An antibody Fv against a Roseibacillus persicicus membrane protein

The binder covers a patch of strands and adjoining loops on a membrane protein from Roseibacillus persicicus, where nonpolar side chains lie among charged ones. All structures and binding outcomes described here are computed, not measured.

Target sequence: MNTQGGNKLAQDVVIDGKLKFVDRLVFNGRLKGEITSEGALALQAQSLVEATITVKTVVIEGKVVGNVMATESARLLPSAVLIGNITTPSLTVDSGATFQGQATIGKPTLASK

Starting binder: VH: QVQLVQSGAEVKKPGASVKVSCRASGYTPPNVYDHWVRQAPGQGLEWMGWSNAKRGITNYTQKFQGRVTLTTDTSINTAYMELSRLRPDDTAVYYCARSRSVGGGSARLDPWGQGTLVTVSS VL: QSVLTQPPSASGSPGQSVTISCTGTSNDLPPDYLVSWYQHHPGKAPKLMIYENWIQASGVPDRFSGSKSGNTASLTVSGLQAEDEADYYCNSATRSGQVVFGGGTKLTVL

Computed backbone of the complex, before any changes:
């Protein structure tokens, strides 16, 4: 069993481009572009992500502008801001979170485009 | 980084009340939840309740409803837990702890105070 | 008594791995709930080790890892060391903000 933690990218990280990870990523920086994985993404409180996100699971504490596809589940914590659409079989939006967009509850049907 | 410092140990008789303080040092974000958790001898951690001073709300476990009062003095960054009508089985170490959020299937408690032993005996 | 069930004890030899489970029903620990894990040495405050099922808290060694599948969360301690001997608690909360701890697991390093 691989018990190592995941990759962690701190608040001072700035990415303009495509970010792909395999298993786990904790992200607390700024990103514009895309995030793609078959794994788990945690967007911490200082994160600012202007991107299309395709992951297995995502937990959002920070701000996302763009569309999110989570093939298993998505959770918006009370500090989260999501401006854009989300497609996932399981969505939880905590009290205090801001969600502005359309939620489609079901498995994503699109291939990676 | 915030540290939580609690008042000292107390010895009480059955029927009395105890008030434990928990002072935060360092910056306190405006919307925090101050939790109280106790551990009786030989037992696990037992959550008692939380307070949120900014929202003016509290939440208590049913077991302690009517006996526990959680308050905050924001001018000195101090949370208080008062437990009334003490019984010998209230003997425990009482901890304060903080979260930025609670509910929706989640509670992340960090930091914790050092604990306050309250002994209730005749 | 707790709606989150942990084994009362676990053990391993130095250098080995041990996994501690935390299980609830579909109502008490559904798949979307987030679990935290705490280490508690006698006489000290509890310490947050893992939050959001798998994220290590600041200063926590990589040998502490977490996961959650369905209604079961797991804490794995690899490369066991003597200082890992402690009580370990999982927690979560209801949607209305009632916090729940598991019953605790005493980890012994042999």
């Amino acid at each position: 069993m691989n018990t190592q933690g995941g990759n962690k990218l701190a608040q001072d990280v700035v990415i303009d481009g495509k970010l792909k990870f395999v298993d786990r990523l904790v992200f607390n920086g700024r990103l514009k572009g895309e995030i793609t994985s078959e794994g788990a993404l945690a967007l911490q409180a200082q994160s600012l992500v202007e991107a299309t996100i395709t992951v297995k699971t995502v937990v959002i504490e920070g701000k996302v502008v763009g569309n999110v596809m989570a093939t298993e589940s998505a959770r918006l914590l009370p500090s989260a801001v999501l401006i854009g659409n989300i497609t996932t079989p399981s969505l939880t939006v905590d009290s205090g979170a801001t969600f502005q967009g359309q939620a489609t509850i079901g498995k994503p049907t699109l291939a990676s485009k | 980084q915030v540290q939580l410092v609690q008042s000292g140990a107390e010895v009480k008789k059955p029927g009395a009340s105890v008030k434990v303080s928990c002072r935060a040092s360092g910056y306190t974000p405006p919307n925090v939840y101050d939790h109280w958790v106790r551990q009786a001898p030989g037992q696990g951690l037992e959550w008692m309740g939380w307070s949120n001073a900014k929202r003016g709300i509290t939440n208590y476990t049913q077991k302690f409803q009517g006996r526990v009062t959680l308050t905050t003095d924001t001018s000195i960054n101090t949370a208080y837990m008062e437990l009334s009508r003490l019984r010998p089985d209230d003997t425990a170490v009482y901890y304060c702890a903080r979260s930025r959020s609670v509910g929706g299937g989640s509670a992340r408690l960090d930091p914790w105070g050092q604990g306050t032993l309250v002994t209730v005996s005749s | 008594q707790s709606v989150l069930t942990q084994p009362p004890s676990a053990s391993g030899s130095p250098g080995q791995s041990v996994t501690i489970s935390c299980t609830g029903t579909s109502n008490d620990l559904p798949p979307d709930y987030l679990v935290s894990w705490y280490q508690h040495h006698p006489g000290k405050a509890p310490k947050l080790m893992i939050y959001e099922n798998w994220i290590q808290a600041s200063g926590v060694p990589d040998r502490f890892s977490g996961s959650k599948s369905g209604n079961t969360a797991s804490l794995t301690v690899s490369g066991l060391q003597a200082e890992d001997e402690a009580d370990y608690y999982c927690n979560s909360a209801t949607r209305s903000g009632q916090v729940v701890f598991g019953g605790g697991t005493k980890l012994t390093v042999l």

Binder residues are marked HC (heavy chain) or LC (light chain), and unmarked residues are the target's. Numbering is sequential along each chain. Each round modifies the best design so far and is compared with it.

Round 1 combines HC G104S, HC R108L and LC W54Y. The glycine's backbone hydrogen-bonds to R75, the arginine pairs with E61, and the tryptophan covers R24, V26, A40 and A42. The variant is predicted to lose affinity and is dropped. Serine keeps the backbone bond, but leucine cannot form the salt bridge, and tyrosine gives up V26 while bonding to the A42 backbone. Either loss could be responsible.

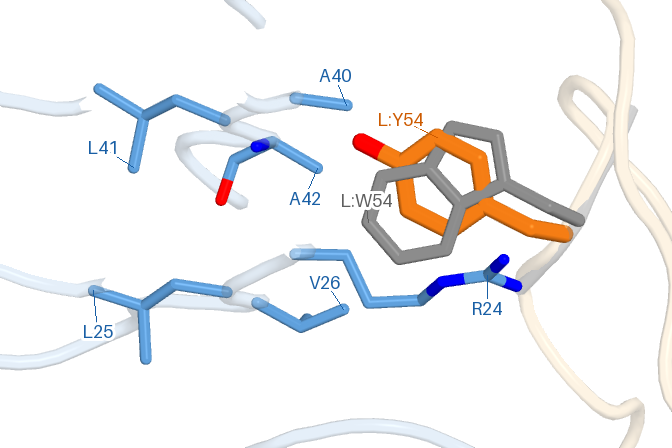
LC W54Y near target R24, V26, A40 and A42, with the old side chain gray, the new one orange and target residues blue. Each close-up shows one of several predicted models, with close polar atoms joined by dashes; some don't hold up in repeat predictions, and the text doesn't count them.

Round 2 pairs HC S106E, at a serine grazing R75, with HC R108Y, at the partner of E61. We'd expect much weaker binding, so neither is kept. The variant has no reliable placement, though removing the charge opposite E61 may contribute.

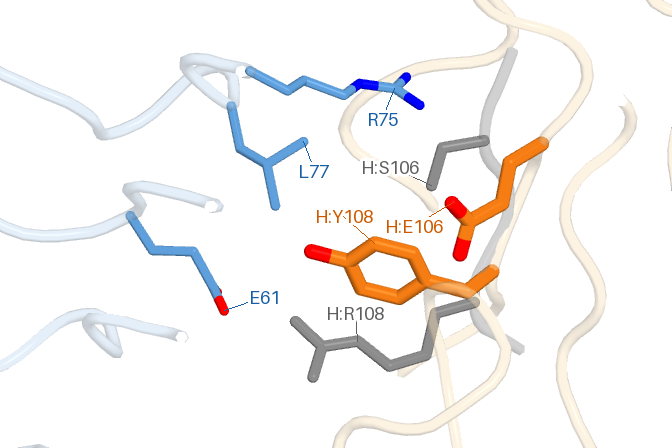
HC R108Y and HC S106E with target E61, R75 and L77.

Round 3 makes HC R55K, HC G103E and LC L34Y. The arginine has no stable contact, the glycine brushes R75, and the leucine rests against V59 and R75. These swaps should leave a much stronger binder, and all are carried forward. The binder shifts: HC E103 hydrogen-bonds to the S95 backbone, HC K55 and HC S101 bond to S95 and D94 respectively, and LC Y34 lies against R75. This added grip on the D94–S95 loop probably outweighs placing glutamate near the acidic D94.

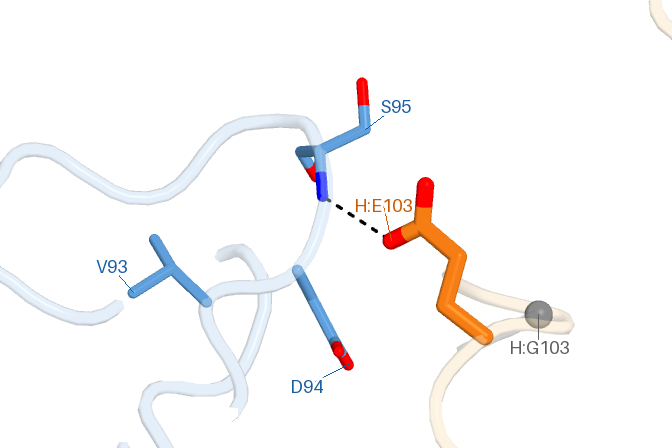
HC G103E beside target V93, D94 and S95.

Round 4 tries HC S101E, HC E103G and LC Y51G. The serine touches P78 and D94, the glutamate holds S95, and the tyrosine hydrogen-bonds to E61. Predicted binding strength is far lower, and the variant is discarded. Its position is uncertain, but the glycines remove bonding side chains, and the new glutamate might repel D94.

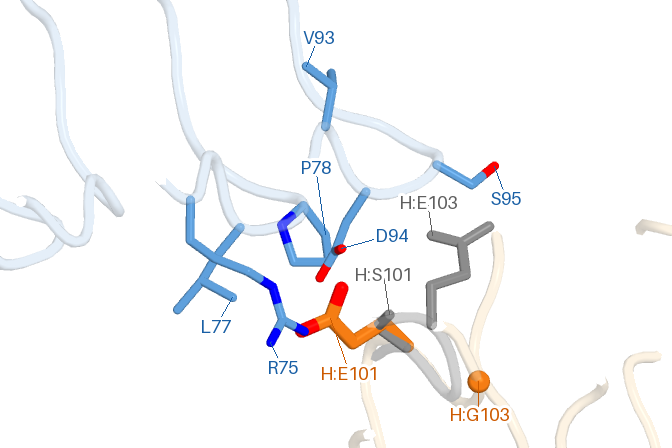
HC S101E and HC E103G, laid onto the earlier pose, with target P78, D94 and S95.

Round 5 introduces LC Y34D, LC E52D and LC Q56W. The tyrosine leans on R75, the glutamate pairs with R75 and touches V59 and L77, and the glutamine bonds to K8. The variant loses much of its computed affinity and is set aside. LC D34 now pairs with R75 and LC W56 covers G6, K8 and V26, yet the shorter LC D52 loses its salt bridge and scarcely reaches V59 or L77. With HC contacts to D94 also gone, the gains apparently cannot compensate.

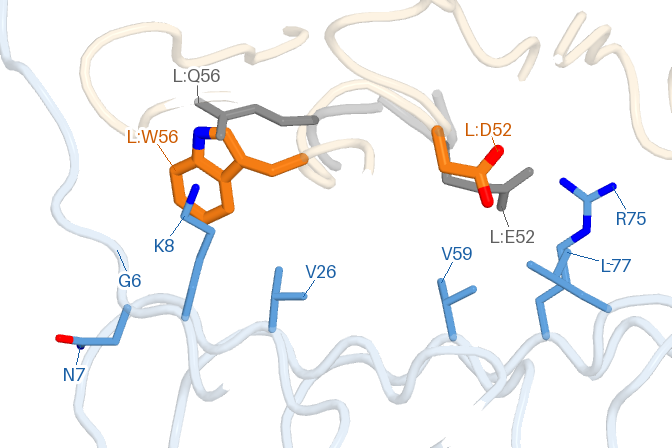
LC Q56W and LC E52D among target K8, V26, V59, R75 and L77.

Round 6 tests LC Y51F, at the tyrosine bonded to E61, and LC I55P, at an isoleucine against A42 and V59. We'd expect far weaker binding, and the swaps are not retained. No dependable pose emerges. Phenylalanine lacks the bonding hydroxyl, and proline could distort the loop.

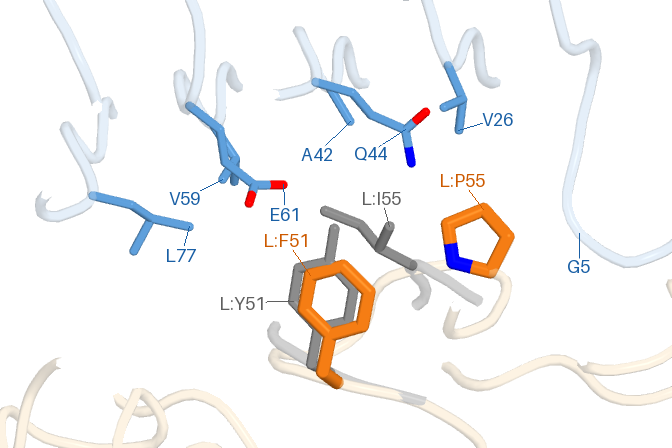
LC I55P and LC Y51F, laid onto the earlier pose, with target A42, V59 and E61.

Round 7 brings HC K54G, HC G104H and LC D28E. Only the glycine touches the target, lightly, at R75 and T92. The swaps are predicted to give a stronger binder, which becomes the best design so far. Histidine lies across T92 and D94 and hydrogen-bonds to D94, while the other new residues stay out of contact. Elsewhere, HC E103 adds a bond to S95, LC Y51 to Q44 and LC V60 to K8. The histidine is a plausible contributor, though its effect is not isolated.

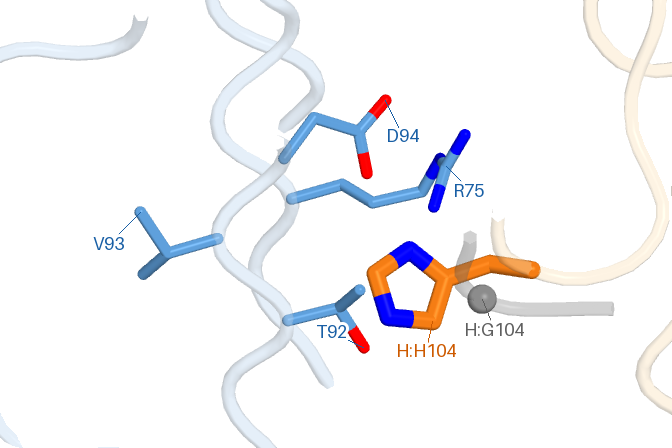
HC G104H with target R75, T92 and D94.

Round 8 applies HC H104S and HC R108K to the residues facing T92/D94 and E61, respectively. Modelled binding strength seems lower, so both are rejected. Serine still bonds to D94 and lysine still pairs with E61, but the ring's packing disappears, as does a bond from HC E103 to S95. This suggests that surface coverage matters alongside polar pairing.

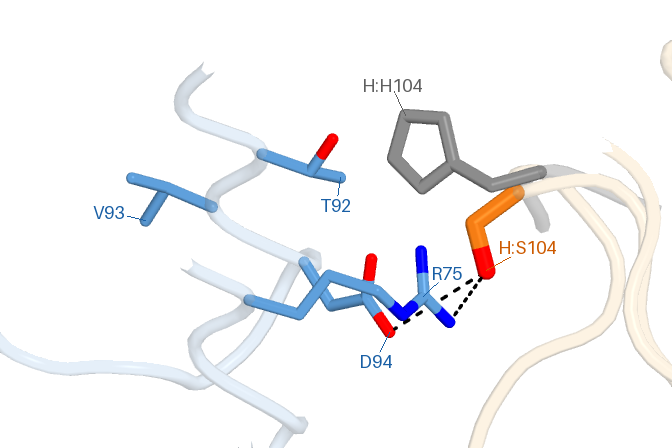
HC H104S next to target T92 and D94.

Round 9 combines HC R100V, HC H104G and LC Y51F. The arginine sits against P78, the histidine against T92 and D94, and the tyrosine bonds to Q44 and E61. The variant is predicted to lose affinity sharply and is dropped. Valine hardly reaches P78, glycine only skims R75 and T92, and phenylalanine holds no lasting contact. Each trimmed side chain probably costs something.

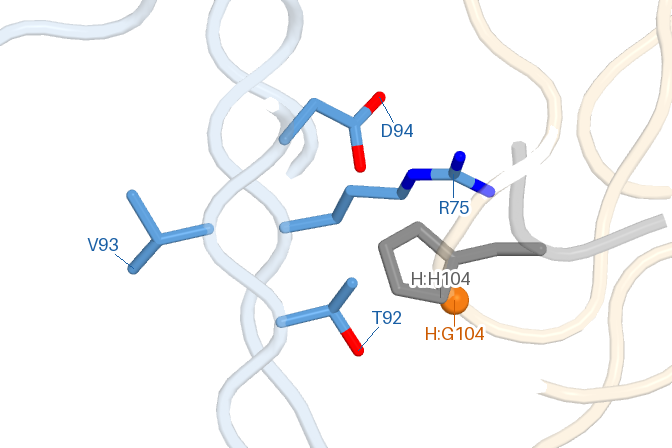
HC H104G near target R75, T92 and D94.

Round 10 makes HC R100N, LC Y51F and LC I55D, replacing the partners of P78, of Q44 and E61, and of V26, A42 and V59. We'd expect much weaker binding, and nothing is carried forward. The model settles on no trustworthy arrangement. Aspartate would put charge against a nonpolar patch, one of several possible causes.

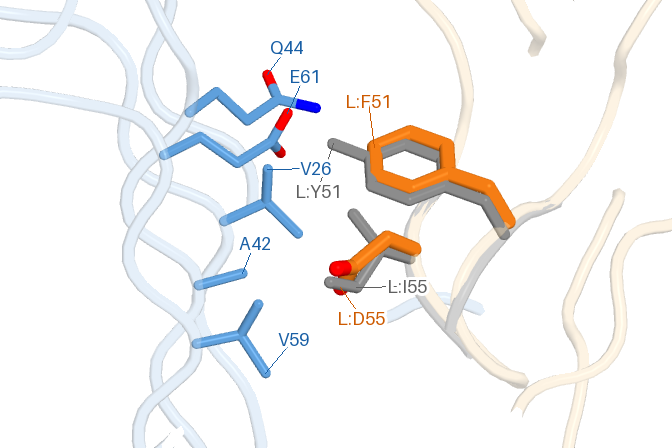
LC I55D and LC Y51F, laid onto the earlier pose, with target V26, A42, Q44, V59 and E61.

Round 11 pairs LC Y34F, beside R75, with LC I55T, over V26, A42 and V59. These swaps should leave a far weaker binder and are discarded. Phenylalanine spreads over V59, R75 and L77, but threonine merely grazes V26 and Q44. The binder moves, losing HC contacts with P78 and the E61 salt bridge, perhaps because the smaller, polar threonine anchors it poorly.

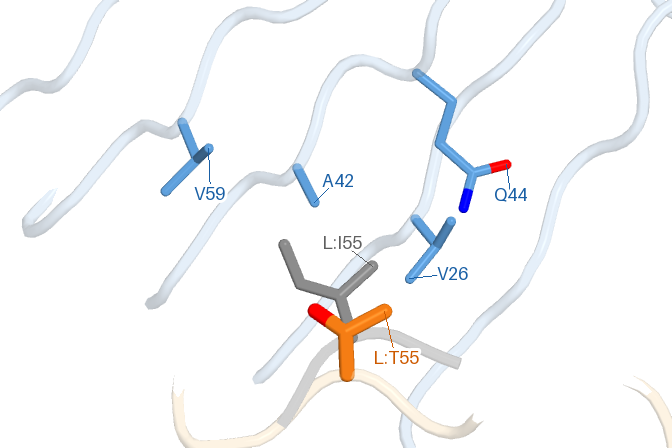
LC I55T with target V26, A42, Q44 and V59.

Round 12 introduces HC I57E and LC N53D, neither at a position in stable contact. Predicted binding strength is higher, and both swaps are kept. The new acids make no lasting contact either. LC S65 now touches Q4, but the contacts do not readily explain the gain.

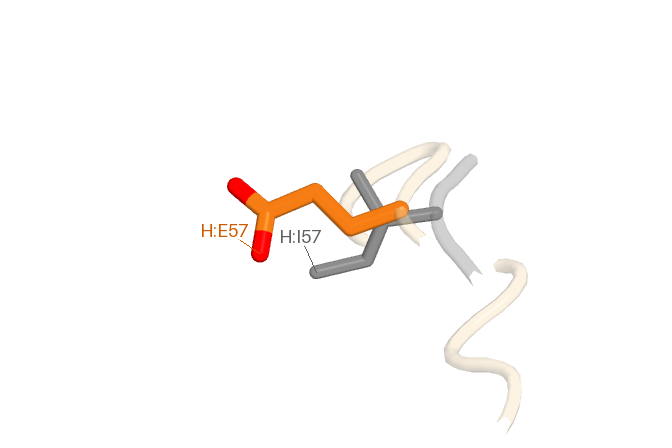
HC I57E, with no target residue close enough to be drawn.

Round 13 tries HC S106M, LC Y34L and LC Y51R. The serine brushes R75, LC Y34 rests on it, and LC Y51 bonds to Q44 and E61. The variant suffers a large loss of computed affinity and is set aside. Methionine reaches R75 and L77, leucine stays on R75, and arginine pairs with E61. However, LC E52 loses its bridge to R75 and HC H104 its bond to D94, so the new contacts may disrupt more useful ones.

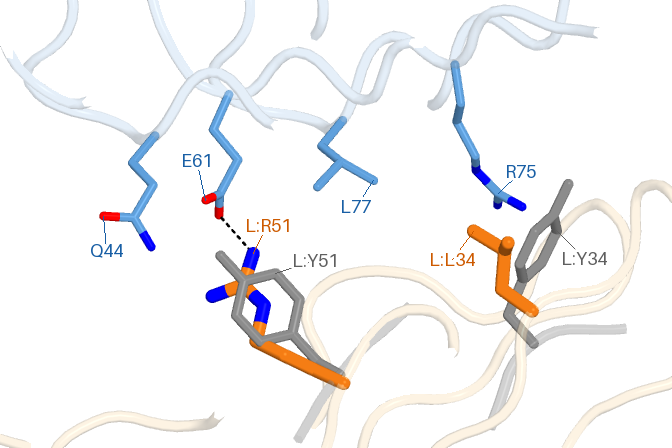
LC Y51R and LC Y34L with target Q44, E61, R75 and L77.

Round 14 makes LC Y34Q and LC E52R, at the ring against R75 and the acid that pairs with R75 and touches L77. We'd expect far weaker binding, so the best design so far stands. Glutamine loses contact, the new arginine crowds R75, and HC E103 releases S95. Repulsion between the arginines is a likely factor.

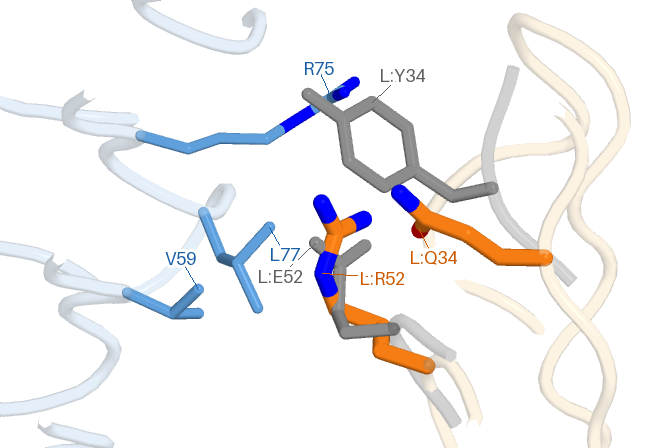
LC E52R and LC Y34Q near target V59, R75 and L77.

Round 15 tests LC E52D, at the partner of R75 and L77, with LC I55Y, over V26, A42 and V59. The swaps are predicted to leave a much weaker binder and are rejected. With no credible pose, the cause is uncertain: aspartate may be too short, or tyrosine too bulky.

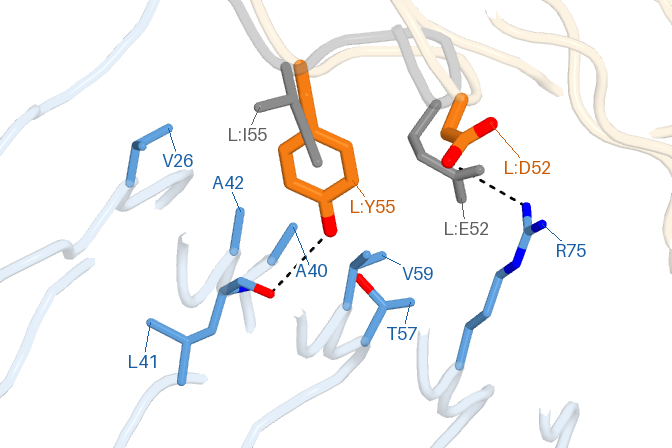
LC I55Y and LC E52D with target V26, A42, V59 and R75.

The best design overall comes from round 12 and is predicted to bind far more strongly than the starting Fv, with a confidently modelled interface. It carries HC K54G, R55K, I57E, G103E and G104H, plus LC D28E, L34Y and N53D.

Final binder: VH: QVQLVQSGAEVKKPGASVKVSCRASGYTPPNVYDHWVRQAPGQGLEWMGWSNAGKGETNYTQKFQGRVTLTTDTSINTAYMELSRLRPDDTAVYYCARSRSVEHGSARLDPWGQGTLVTVSS VL: QSVLTQPPSASGSPGQSVTISCTGTSNELPPDYYVSWYQHHPGKAPKLMIYEDWIQASGVPDRFSGSKSGNTASLTVSGLQAEDEADYYCNSATRSGQVVFGGGTKLTVL

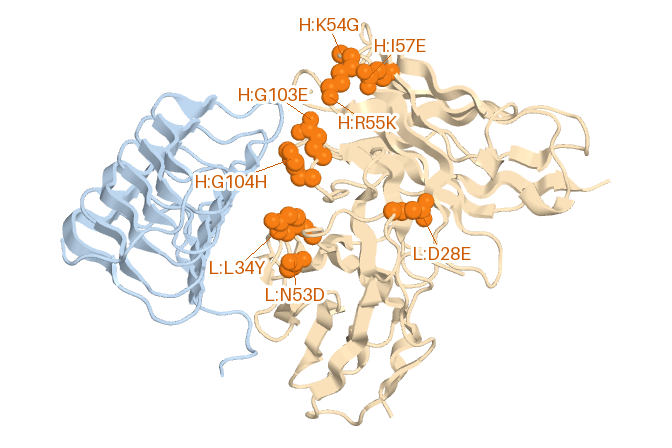
The final complex, with the target pale blue, the binder pale orange and side chains that differ from the start as orange spheres.

Because swaps come in groups, preferences at single positions are inferences. The predictions favor nonpolar cover for the strands around V26, A40, A42 and V59, from tryptophan at LC 54 and isoleucine at LC 55. For R75, they favor glutamate at LC 52 and tyrosine at LC 34. E61 suits arginine at HC 108 and tyrosine at LC 51, whose hydroxyl can also serve Q44. Arginine at HC 100 and serine at HC 101 cover P78, while glutamate at HC 103 and histidine at HC 104 hold the stretch from T92 to S95. LC Q56, LC V60 and LC D62 engage K8. The predictions argue against shortening these side chains, removing the LC Y51 hydroxyl, putting polar groups, proline or a bulky ring at LC 55, and bringing positive charge against R75.